# Fitting a nanobody to the strand surface of a PilZ domain-containing protein

The surface this nanobody covers on its target, a bacterial PilZ domain-containing protein, is built mostly from β-strands, with contributions from a loop and helical segments. It mixes hydrophobic side chains with arginines and glutamates. Every structure and binding effect described here is a prediction rather than a measurement.

Target sequence: MMDSGAGNSAGSDRKGKADRQFHRDYVVLRAIMSINEETPVSCGLMDISVGGAKCKMDFGEPKEKDKILLFVEAIGFRGKGSVIRTYYTPTGLEVAIKFDELQKDIPGKMLQYKIRSHESKLWKKQRR

Starting nanobody: EVQLVESGGGLVQAGGSLRLSCVASGITLRNNANAWYRQPPGNERDWVATIFGGNTEYADSVKGRFTVSRDNAKNTLYLQMNSLEPEDTATYYCWDFFKNIWGQGTLVTVSS

Predicted structure:
């Protein structure tokens, strides 16, 4: 809590805790979210794993237990889940989503996205 | 019965224009999210454009040339395609966010 900052700025405890659950790909991808079947709104996907996702909300204020339908175009992902945590930051609301079912194809979808992104960069460089 | 039916595809020369239509039945497009995808011959289905909540989003490759729109009274999604290029050749599909359903597709062929 405190910015006691006693040289613990590196936050080894924080890093250790953050890395224990699943390998996460930390990217910012455009996403669309419906909250409780309401009109979909835009948001940003901050990370994603087989069990869940973390999103930065552009609009809307999801609450714990709200039902979510999430679509992330860049990886072709569509999945249902529920909000398990909300976190207000200086730049806005972040929400943690637990998927209703494990999304085992996410590692493959993320790999394919990374391959396409790398190929796109090479293609653009070859053209100039 | 829930159905999306695309139409308006055809053969067009590079630089030309086409307008695609997707008529929905059994679902309502108002307050929904709907998208156009395309599948080039021998390739995976690629996202083209999405419309939701009064907003539109486009793949970089079509930005400035394609316009997605929706007529809620006719329950119809449109894709206006201008300045067509041979690389736009594909079967175009419309998609519904809530039901995760696809139409049967309409073929667009752009010749040099």
């Amino acid at each position: 809590m405190m910015d006691s900052g006693a040289g613990n700025s590196a936050g080894s405890d924080r890093k250790g805790k953050a890395d224990r659950q699943f390998h996460r790909d930390y990217v910012v991808l455009r996403a669309i979210m419906s909250i409780n079947e309401e009109t979909p709104v835009s948001c940003g996907l901050m990370d994603i794993s087989v069990g869940g996702a973390k999103c930065k909300m552009d609009f809307g204020e999801p609450k714990e237990k709200d039902k979510i339908l999430l679509f992330v175009e860049a990886i072709g992902f569509r999945g249902k889940g529920s909000v398990i945590r909300t976190y207000y930051t200086p730049t806005g609301l972040e929400v943690a989503i637990k998927f209703d079912e494990l999304q085992k194809d996410i590692p493959g979808k993320m790999l394919q996205y990374k391959i396409r992104s790398h190929e796109s960069k090479l293609w653009k460089k070859q053209r100039r | 019965e829930v159905q999306l039916v695309e139409s308006g595809g055809g053969l067009v020369q590079a630089g030309g224009s086409l307008r695609l239509s997707c008529v929905a039945s059994g679902i309502t497009l108002r307050n929904n999210a709907n998208a156009w995808y395309r599948q080039p011959p021998g390739n995976e289905r690629d996202w083209v454009a999405t419309i939701f909540g009064g907003n539109t989003e486009y793949a970089d490759s079509v930005k400035g040339r394609f316009t997605v729109s929706r007529d809620n009274a006719k329950n119809t999604l449109y894709l206006q395609m201008n300045s067509l290029e041979p690389e736009d050749t594909a079967t175009y599909y419309c998609w519904d966010f809530f039901k995760n359903i696809w139409g049967q597709g309409t073929l667009v062929t752009v010749s040099s």

Numbering runs sequentially along each chain and follows no antibody scheme. At the start, the binder's CDR3 lays Phe97 against target Ile32, Ser34, Pro40, Leu69 and Phe71, while CDR2 reaches target Arg30 and Ser42. Each mutant is made from the incumbent, the best design so far, and judged against it.

## E57F

What E57F does is reduce predicted binding. Glu57 in CDR2 forms a salt bridge with target Arg30, whereas phenylalanine only grazes target Arg30, Ser42 and Glu73. The mutant probably gives up a charge pair for very little packing.

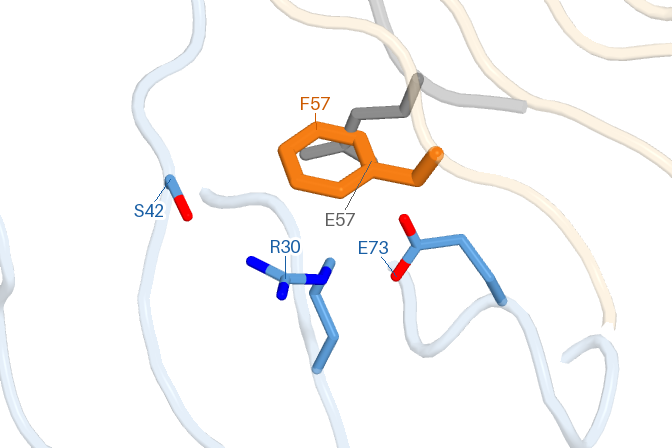
E57F near target Arg30, Ser42 and Glu73, with the old side chain gray, the new one orange and target residues blue. Only one of the repeated predictions is pictured each time, with dashes for its possible hydrogen bonds; the text counts only contacts that most of the models share.

## W95Q

With W95Q in place, the modelled engagement is far worse than the incumbent's. Trp95 in CDR3 rests against target Phe71, and the mutant cannot be placed reliably. A flexible polar amide is presumably a poor substitute for a broad indole beside an aromatic ring.

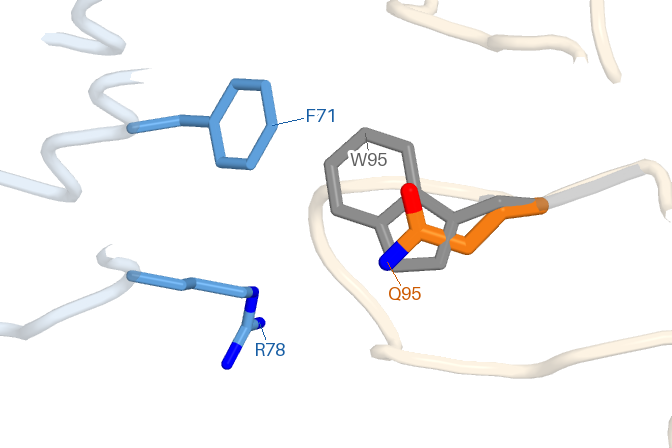
W95Q laid onto the earlier design's pose, with target Phe71 and Arg78.

## N32R+F98L

The predicted outcome of N32R+F98L is an improvement, and this mutant becomes the incumbent. In CDR1, Asn32 only brushes target Pro40, and Arg32 finds no consistent partner. In CDR3, Leu98 keeps the packing against target Pro40 and the backbone hydrogen bond to target Arg78, but drops the phenylalanine's contacts with target Ser34 and Glu37.

The pose also shifts. Binder Ala33 moves from target Pro40 to target Ile32, framework Tyr37 meets target Gly76, and framework Asp46 gains a salt bridge with target Arg116, while binder Glu57 loses its bridge to target Arg30. The gain may come from this reseating, but neither substitution can be credited alone.

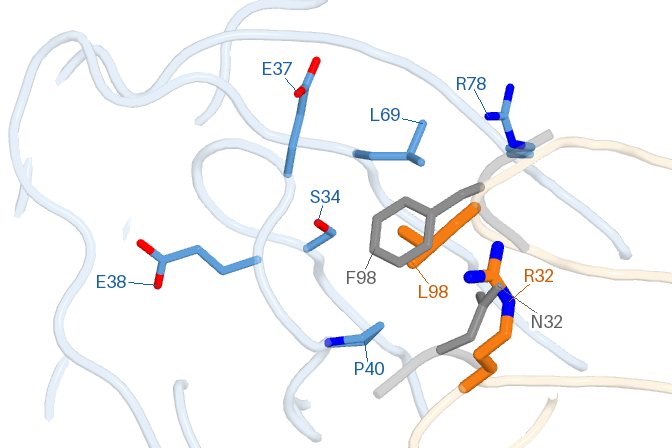
N32R+F98L, with target Ser34, Glu37, Pro40 and Arg78.

## T50K

Predicted binding for T50K is far weaker than for the incumbent. Thr50 in CDR2 sits against target Phe71 and Glu73 and hydrogen-bonds to the latter. Lysine might look like a natural partner for glutamate, yet the mutant has no dependable pose, perhaps because the side chain is too long for the space.

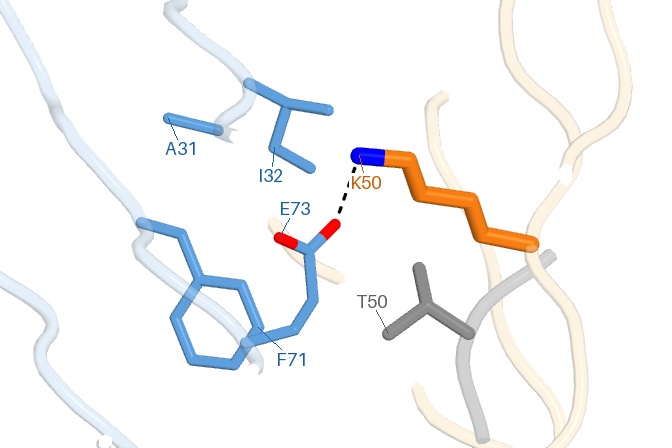
T50K among target Ala31, Ile32, Phe71 and Glu73.

## A33I+E57Y

If you make A33I+E57Y, computed binding falls sharply. In the incumbent, binder Ala33 touches target Ile32 and binder Glu57 lies against target Glu73, but the mutant's placement is uncertain. Both substitutions add bulk, so crowding at either site is plausible.

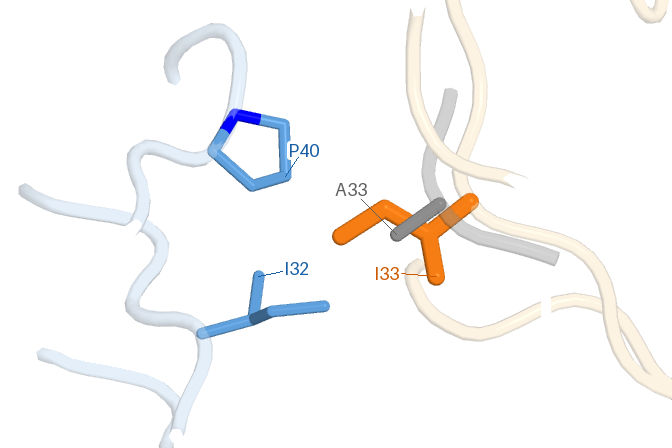
The A33I substitution beside target Ile32 and Pro40.

## F52Q

The effect of F52Q is to weaken predicted binding. Phe52 in CDR2 covers target Ile32, Pro40, Val41 and Ser42. Glutamine keeps all but Ser42 and adds a hydrogen bond to the Pro40 backbone. Elsewhere, binder Ala33 picks up target Pro40, and binder Glu57 comes close to the like charge of target Glu73. That repulsion and the altered fit may outweigh the new bond.

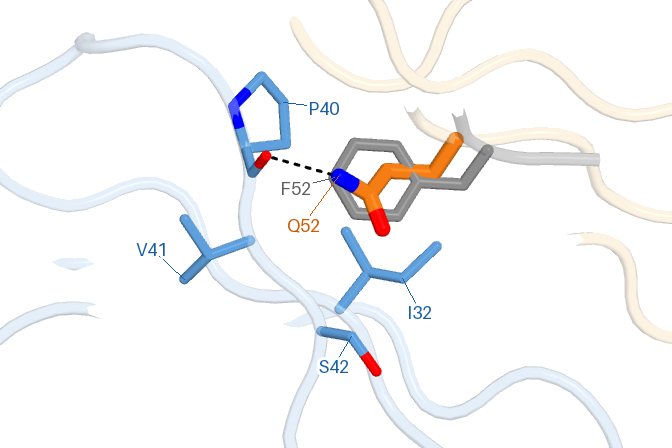
F52Q against target Ile32, Pro40, Val41 and Ser42.

## N55S

With N55S in place, the target is predicted to be engaged better, and the substitution joins N32R+F98L in the incumbent. Neither asparagine nor serine at this CDR2 position makes lasting contact with the target, so the contacts do not explain the gain.

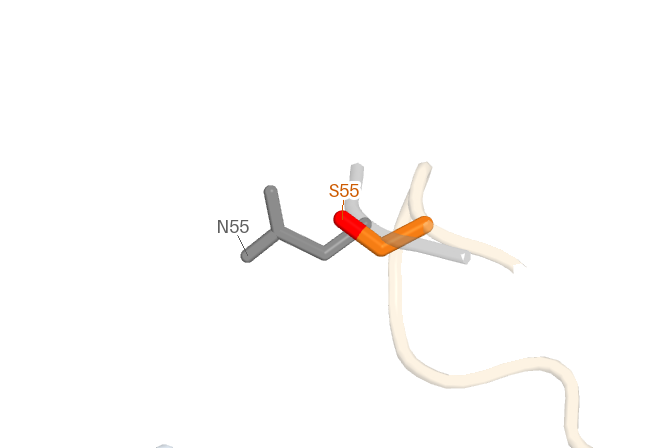
N55S, with no target residue close enough to be drawn.

## F52M

The computed outcome of F52M is a large loss. Methionine touches the same target residues as phenylalanine: Ile32, Pro40, Val41 and Ser42. Binder Tyr37 even gains packing with target Phe71, and binder Glu57 with target Arg30. The contacts leave the loss unexplained, though ordering a flexible methionine could carry a cost.

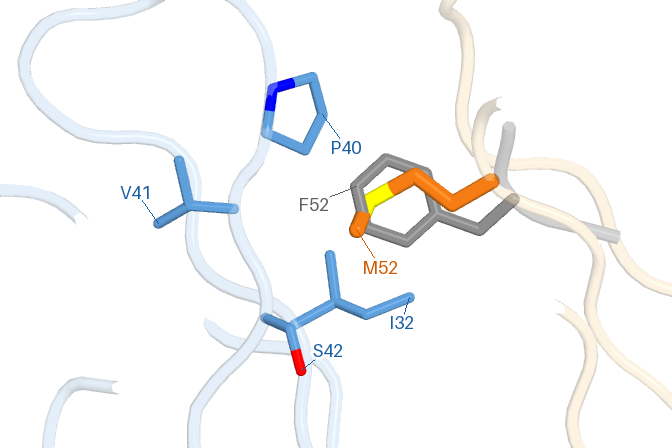
F52M against target Ile32, Pro40, Val41 and Ser42.

## W95S+N100A

Expected binding strength for W95S+N100A is far below the incumbent's. Binder Trp95 lies against target Phe71 and Arg78, with binder Asn100 also on Arg78. Shortening both leaves no trustworthy pose, probably because CDR3 loses packing surface, though their shares cannot be separated.

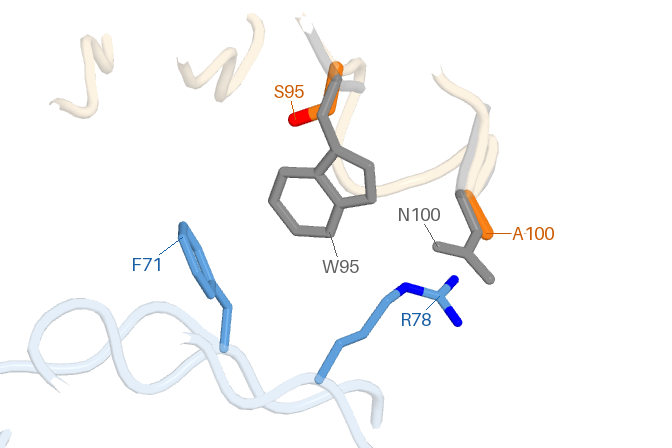
W95S+N100A laid onto the earlier design's pose, with target Phe71 and Arg78.

## F52Y+L98T

Make F52Y+L98T and predicted binding drops steeply. Binder Tyr52 keeps target Ile32 and Ser42 but loses Pro40 and Val41. Binder Thr98 retains the backbone hydrogen bond to target Arg78, yet it too lets go of Pro40. Binder Ala33 and Tyr37 gain contacts with target Pro40 and Phe71, respectively. Both substitutions add a hydroxyl near the nonpolar proline, and poorer coverage of its ring may be the cost.

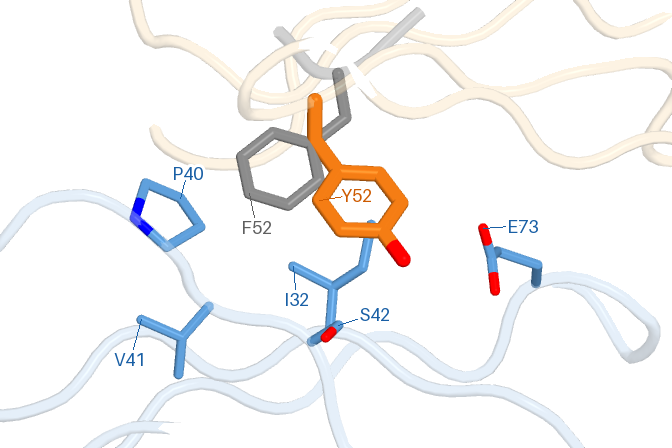
The F52Y substitution with target Ile32, Pro40, Val41, Ser42 and Glu73.

## T50Y

What T50Y does is cut predicted binding severely. Binder Thr50 fits against target Phe71 while hydrogen-bonding to target Glu73, whereas the mutant finds no convincing placement. Tyrosine still offers a hydroxyl, but at the end of a large ring that probably does not fit.

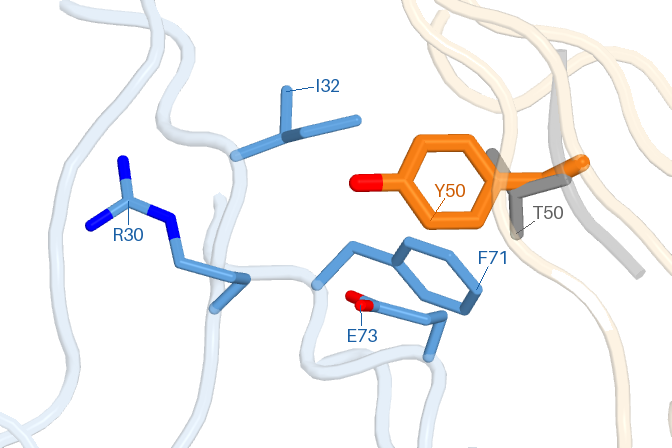
T50Y among target Arg30, Ile32, Phe71 and Glu73.

## T50R

With T50R, modelled engagement is far poorer, and no reliable arrangement replaces the threonine's contacts with target Phe71 and Glu73. Lysine, tyrosine and arginine all fare badly here, which suggests a size limit that a complementary charge cannot overcome.

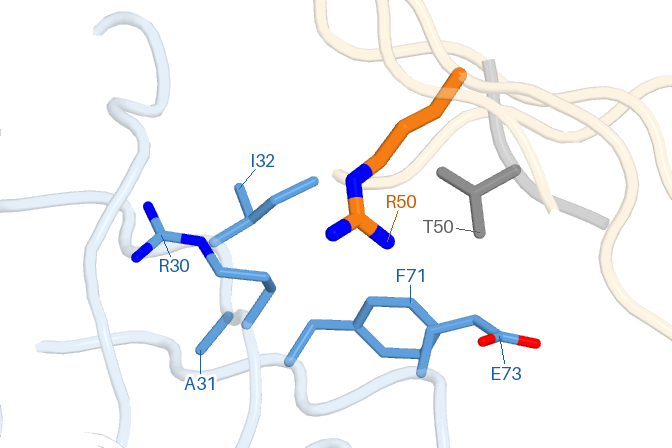
T50R among target Arg30, Ile32, Phe71 and Glu73.

## A33G

The result of A33G is a heavy loss of predicted binding. Glycine removes the methyl group that binder Ala33 sets against target Ile32, and the pose becomes uncertain. Lost packing, a looser CDR1 backbone or both could be responsible.

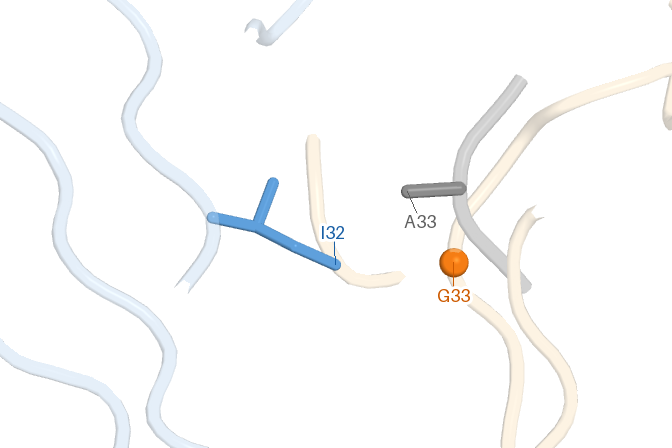
A33G beside target Ile32.

## N100L

Computed binding for N100L is much weaker than for the incumbent. Binder Asn100 lies against target Arg78, and the mutant cannot be positioned with confidence. Leucine is only somewhat larger, so the polar amide may matter, either beside the arginine or in shaping CDR3.

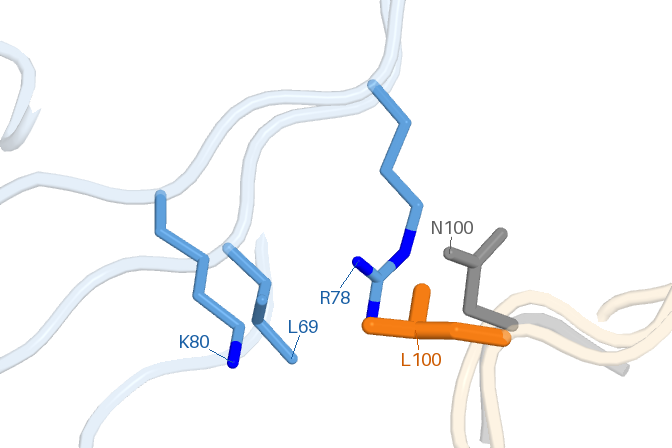
N100L laid onto the earlier design's pose, with target Leu69, Arg78 and Lys80.

## L98N

If you make L98N, expected binding goes down a long way. Binder Leu98 contacts target Pro40 and makes a backbone hydrogen bond to target Arg78, while the mutant has no well-defined pose. Asparagine could in principle keep that bond, which points to nonpolar packing as the likelier loss.

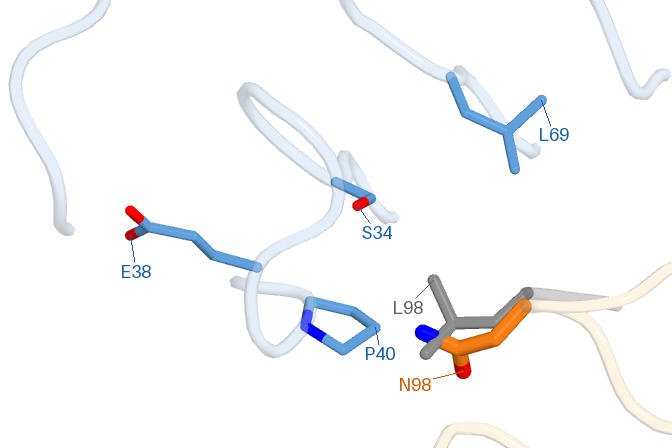
L98N near target Ser34, Glu38, Pro40 and Leu69.

## E57P+L98F

Together, E57P+L98F greatly reduce predicted binding. The incumbent has Glu57 against target Glu73 and Leu98 against target Pro40, and the mutant gives no reliable contacts to compare. Proline may distort CDR2, and phenylalanine reverses part of an earlier gain, but neither effect is isolated.

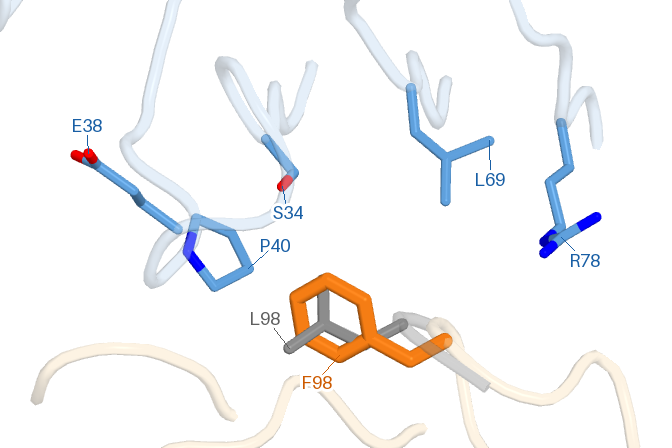
The L98F substitution near target Ser34, Pro40, Leu69 and Arg78.

## F97I

With F97I in place, predicted engagement is far worse. Binder Phe97 sits at the heart of the interface, touching target Ile32, Ser34, Pro40, Leu69, Leu70, Phe71 and Arg78, with a backbone hydrogen bond to the last. The mutant's pose is unresolved. Isoleucine is hydrophobic too, but probably lacks the reach and flat shape to fill this site.

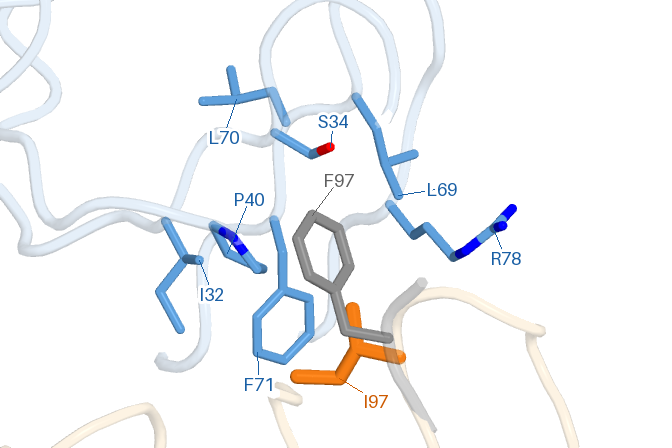
F97I among target Ile32, Ser34, Pro40, Leu69, Phe71 and Arg78.

## A33P+L98F

The modelled outcome of A33P+L98F is a large loss. The substitutions replace the binder's Ala33, against target Ile32, and Leu98, against target Pro40, and no secure placement emerges. Proline removes a backbone NH and phenylalanine adds bulk, so either could disturb the fit.

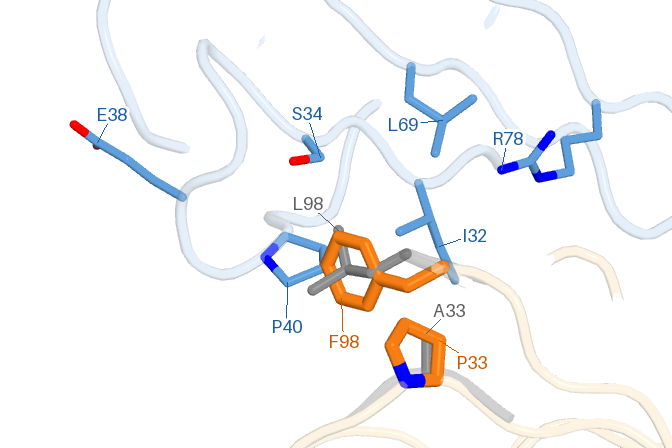
A33P+L98F with target Ile32, Ser34, Pro40 and Arg78.

## F52L

Predicted binding for F52L is stronger than for the incumbent, and the substitution is kept. Leucine preserves the contacts with target Ile32, Pro40, Val41 and Ser42. Meanwhile, binder Ala33 regains target Pro40, and binder Glu57 packs against target Arg30 and restores their salt bridge. A compact, branched side chain may let CDR2 settle better while covering the same patch.

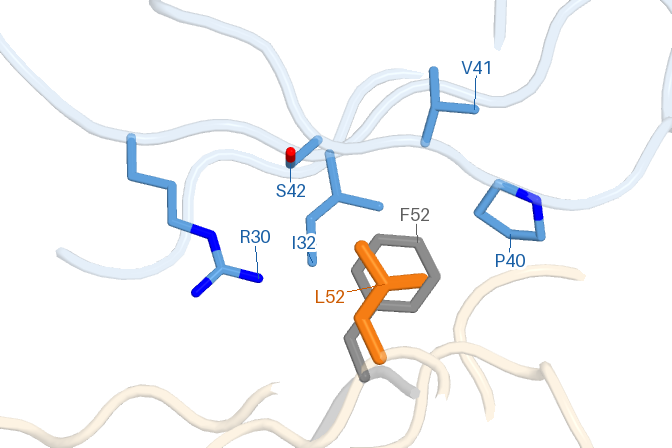
F52L with target Arg30, Ile32, Pro40, Val41 and Ser42.

## N32R+F52L+N55S+F98L

The best design carries these four substitutions and is predicted to bind far better than the starting nanobody, with a confidently modelled interface.

Final sequence: EVQLVESGGGLVQAGGSLRLSCVASGITLRNRANAWYRQPPGNERDWVATILGGSTEYADSVKGRFTVSRDNAKNTLYLQMNSLEPEDTATYYCWDFLKNIWGQGTLVTVSS

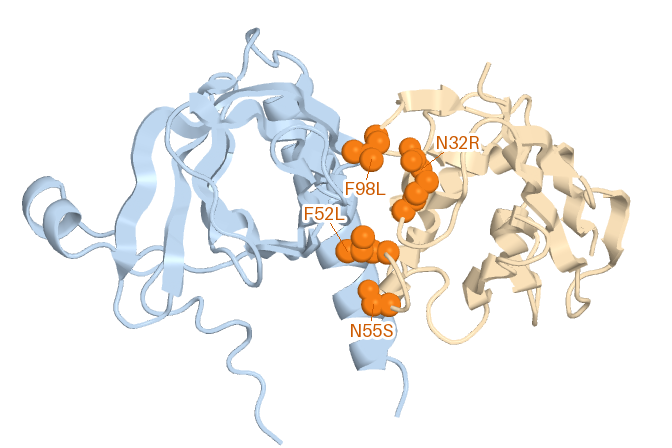
The whole final complex, with the target pale blue, the binder pale orange and side chains that differ from the start as orange spheres.

## What this target wants from a binder

The predictions favor an aromatic core in CDR3, with Phe97 in the hydrophobic patch around target Ile32, Leu69 and Phe71, and Trp95 against target Phe71 and Arg78. Beside these, they favor nonpolar Leu98 on target Pro40 and polar Asn100 on target Arg78, which also has backbone hydrogen bonds with binder residues 97 and 98.

In the other CDRs, the preferred residues are compact: alanine at 33, threonine at 50 to hydrogen-bond with target Glu73, and leucine at 52, where shape seems to matter beyond hydrophobicity. Binder Glu57 and Asp46 pair with target Arg30 and Arg116, while framework Tyr37 and Trp47 add packing, although these three framework positions are untested. Binder Ser55 is favored without a clear structural reason, and Arg32 is supported only together with Leu98.

The predictions argue against long or bulky residues at binder position 50, glycine at 33, glutamine or methionine at 52, phenylalanine at 57, asparagine at 98, leucine at 100, and giving up the aromatic rings at 95 or 97.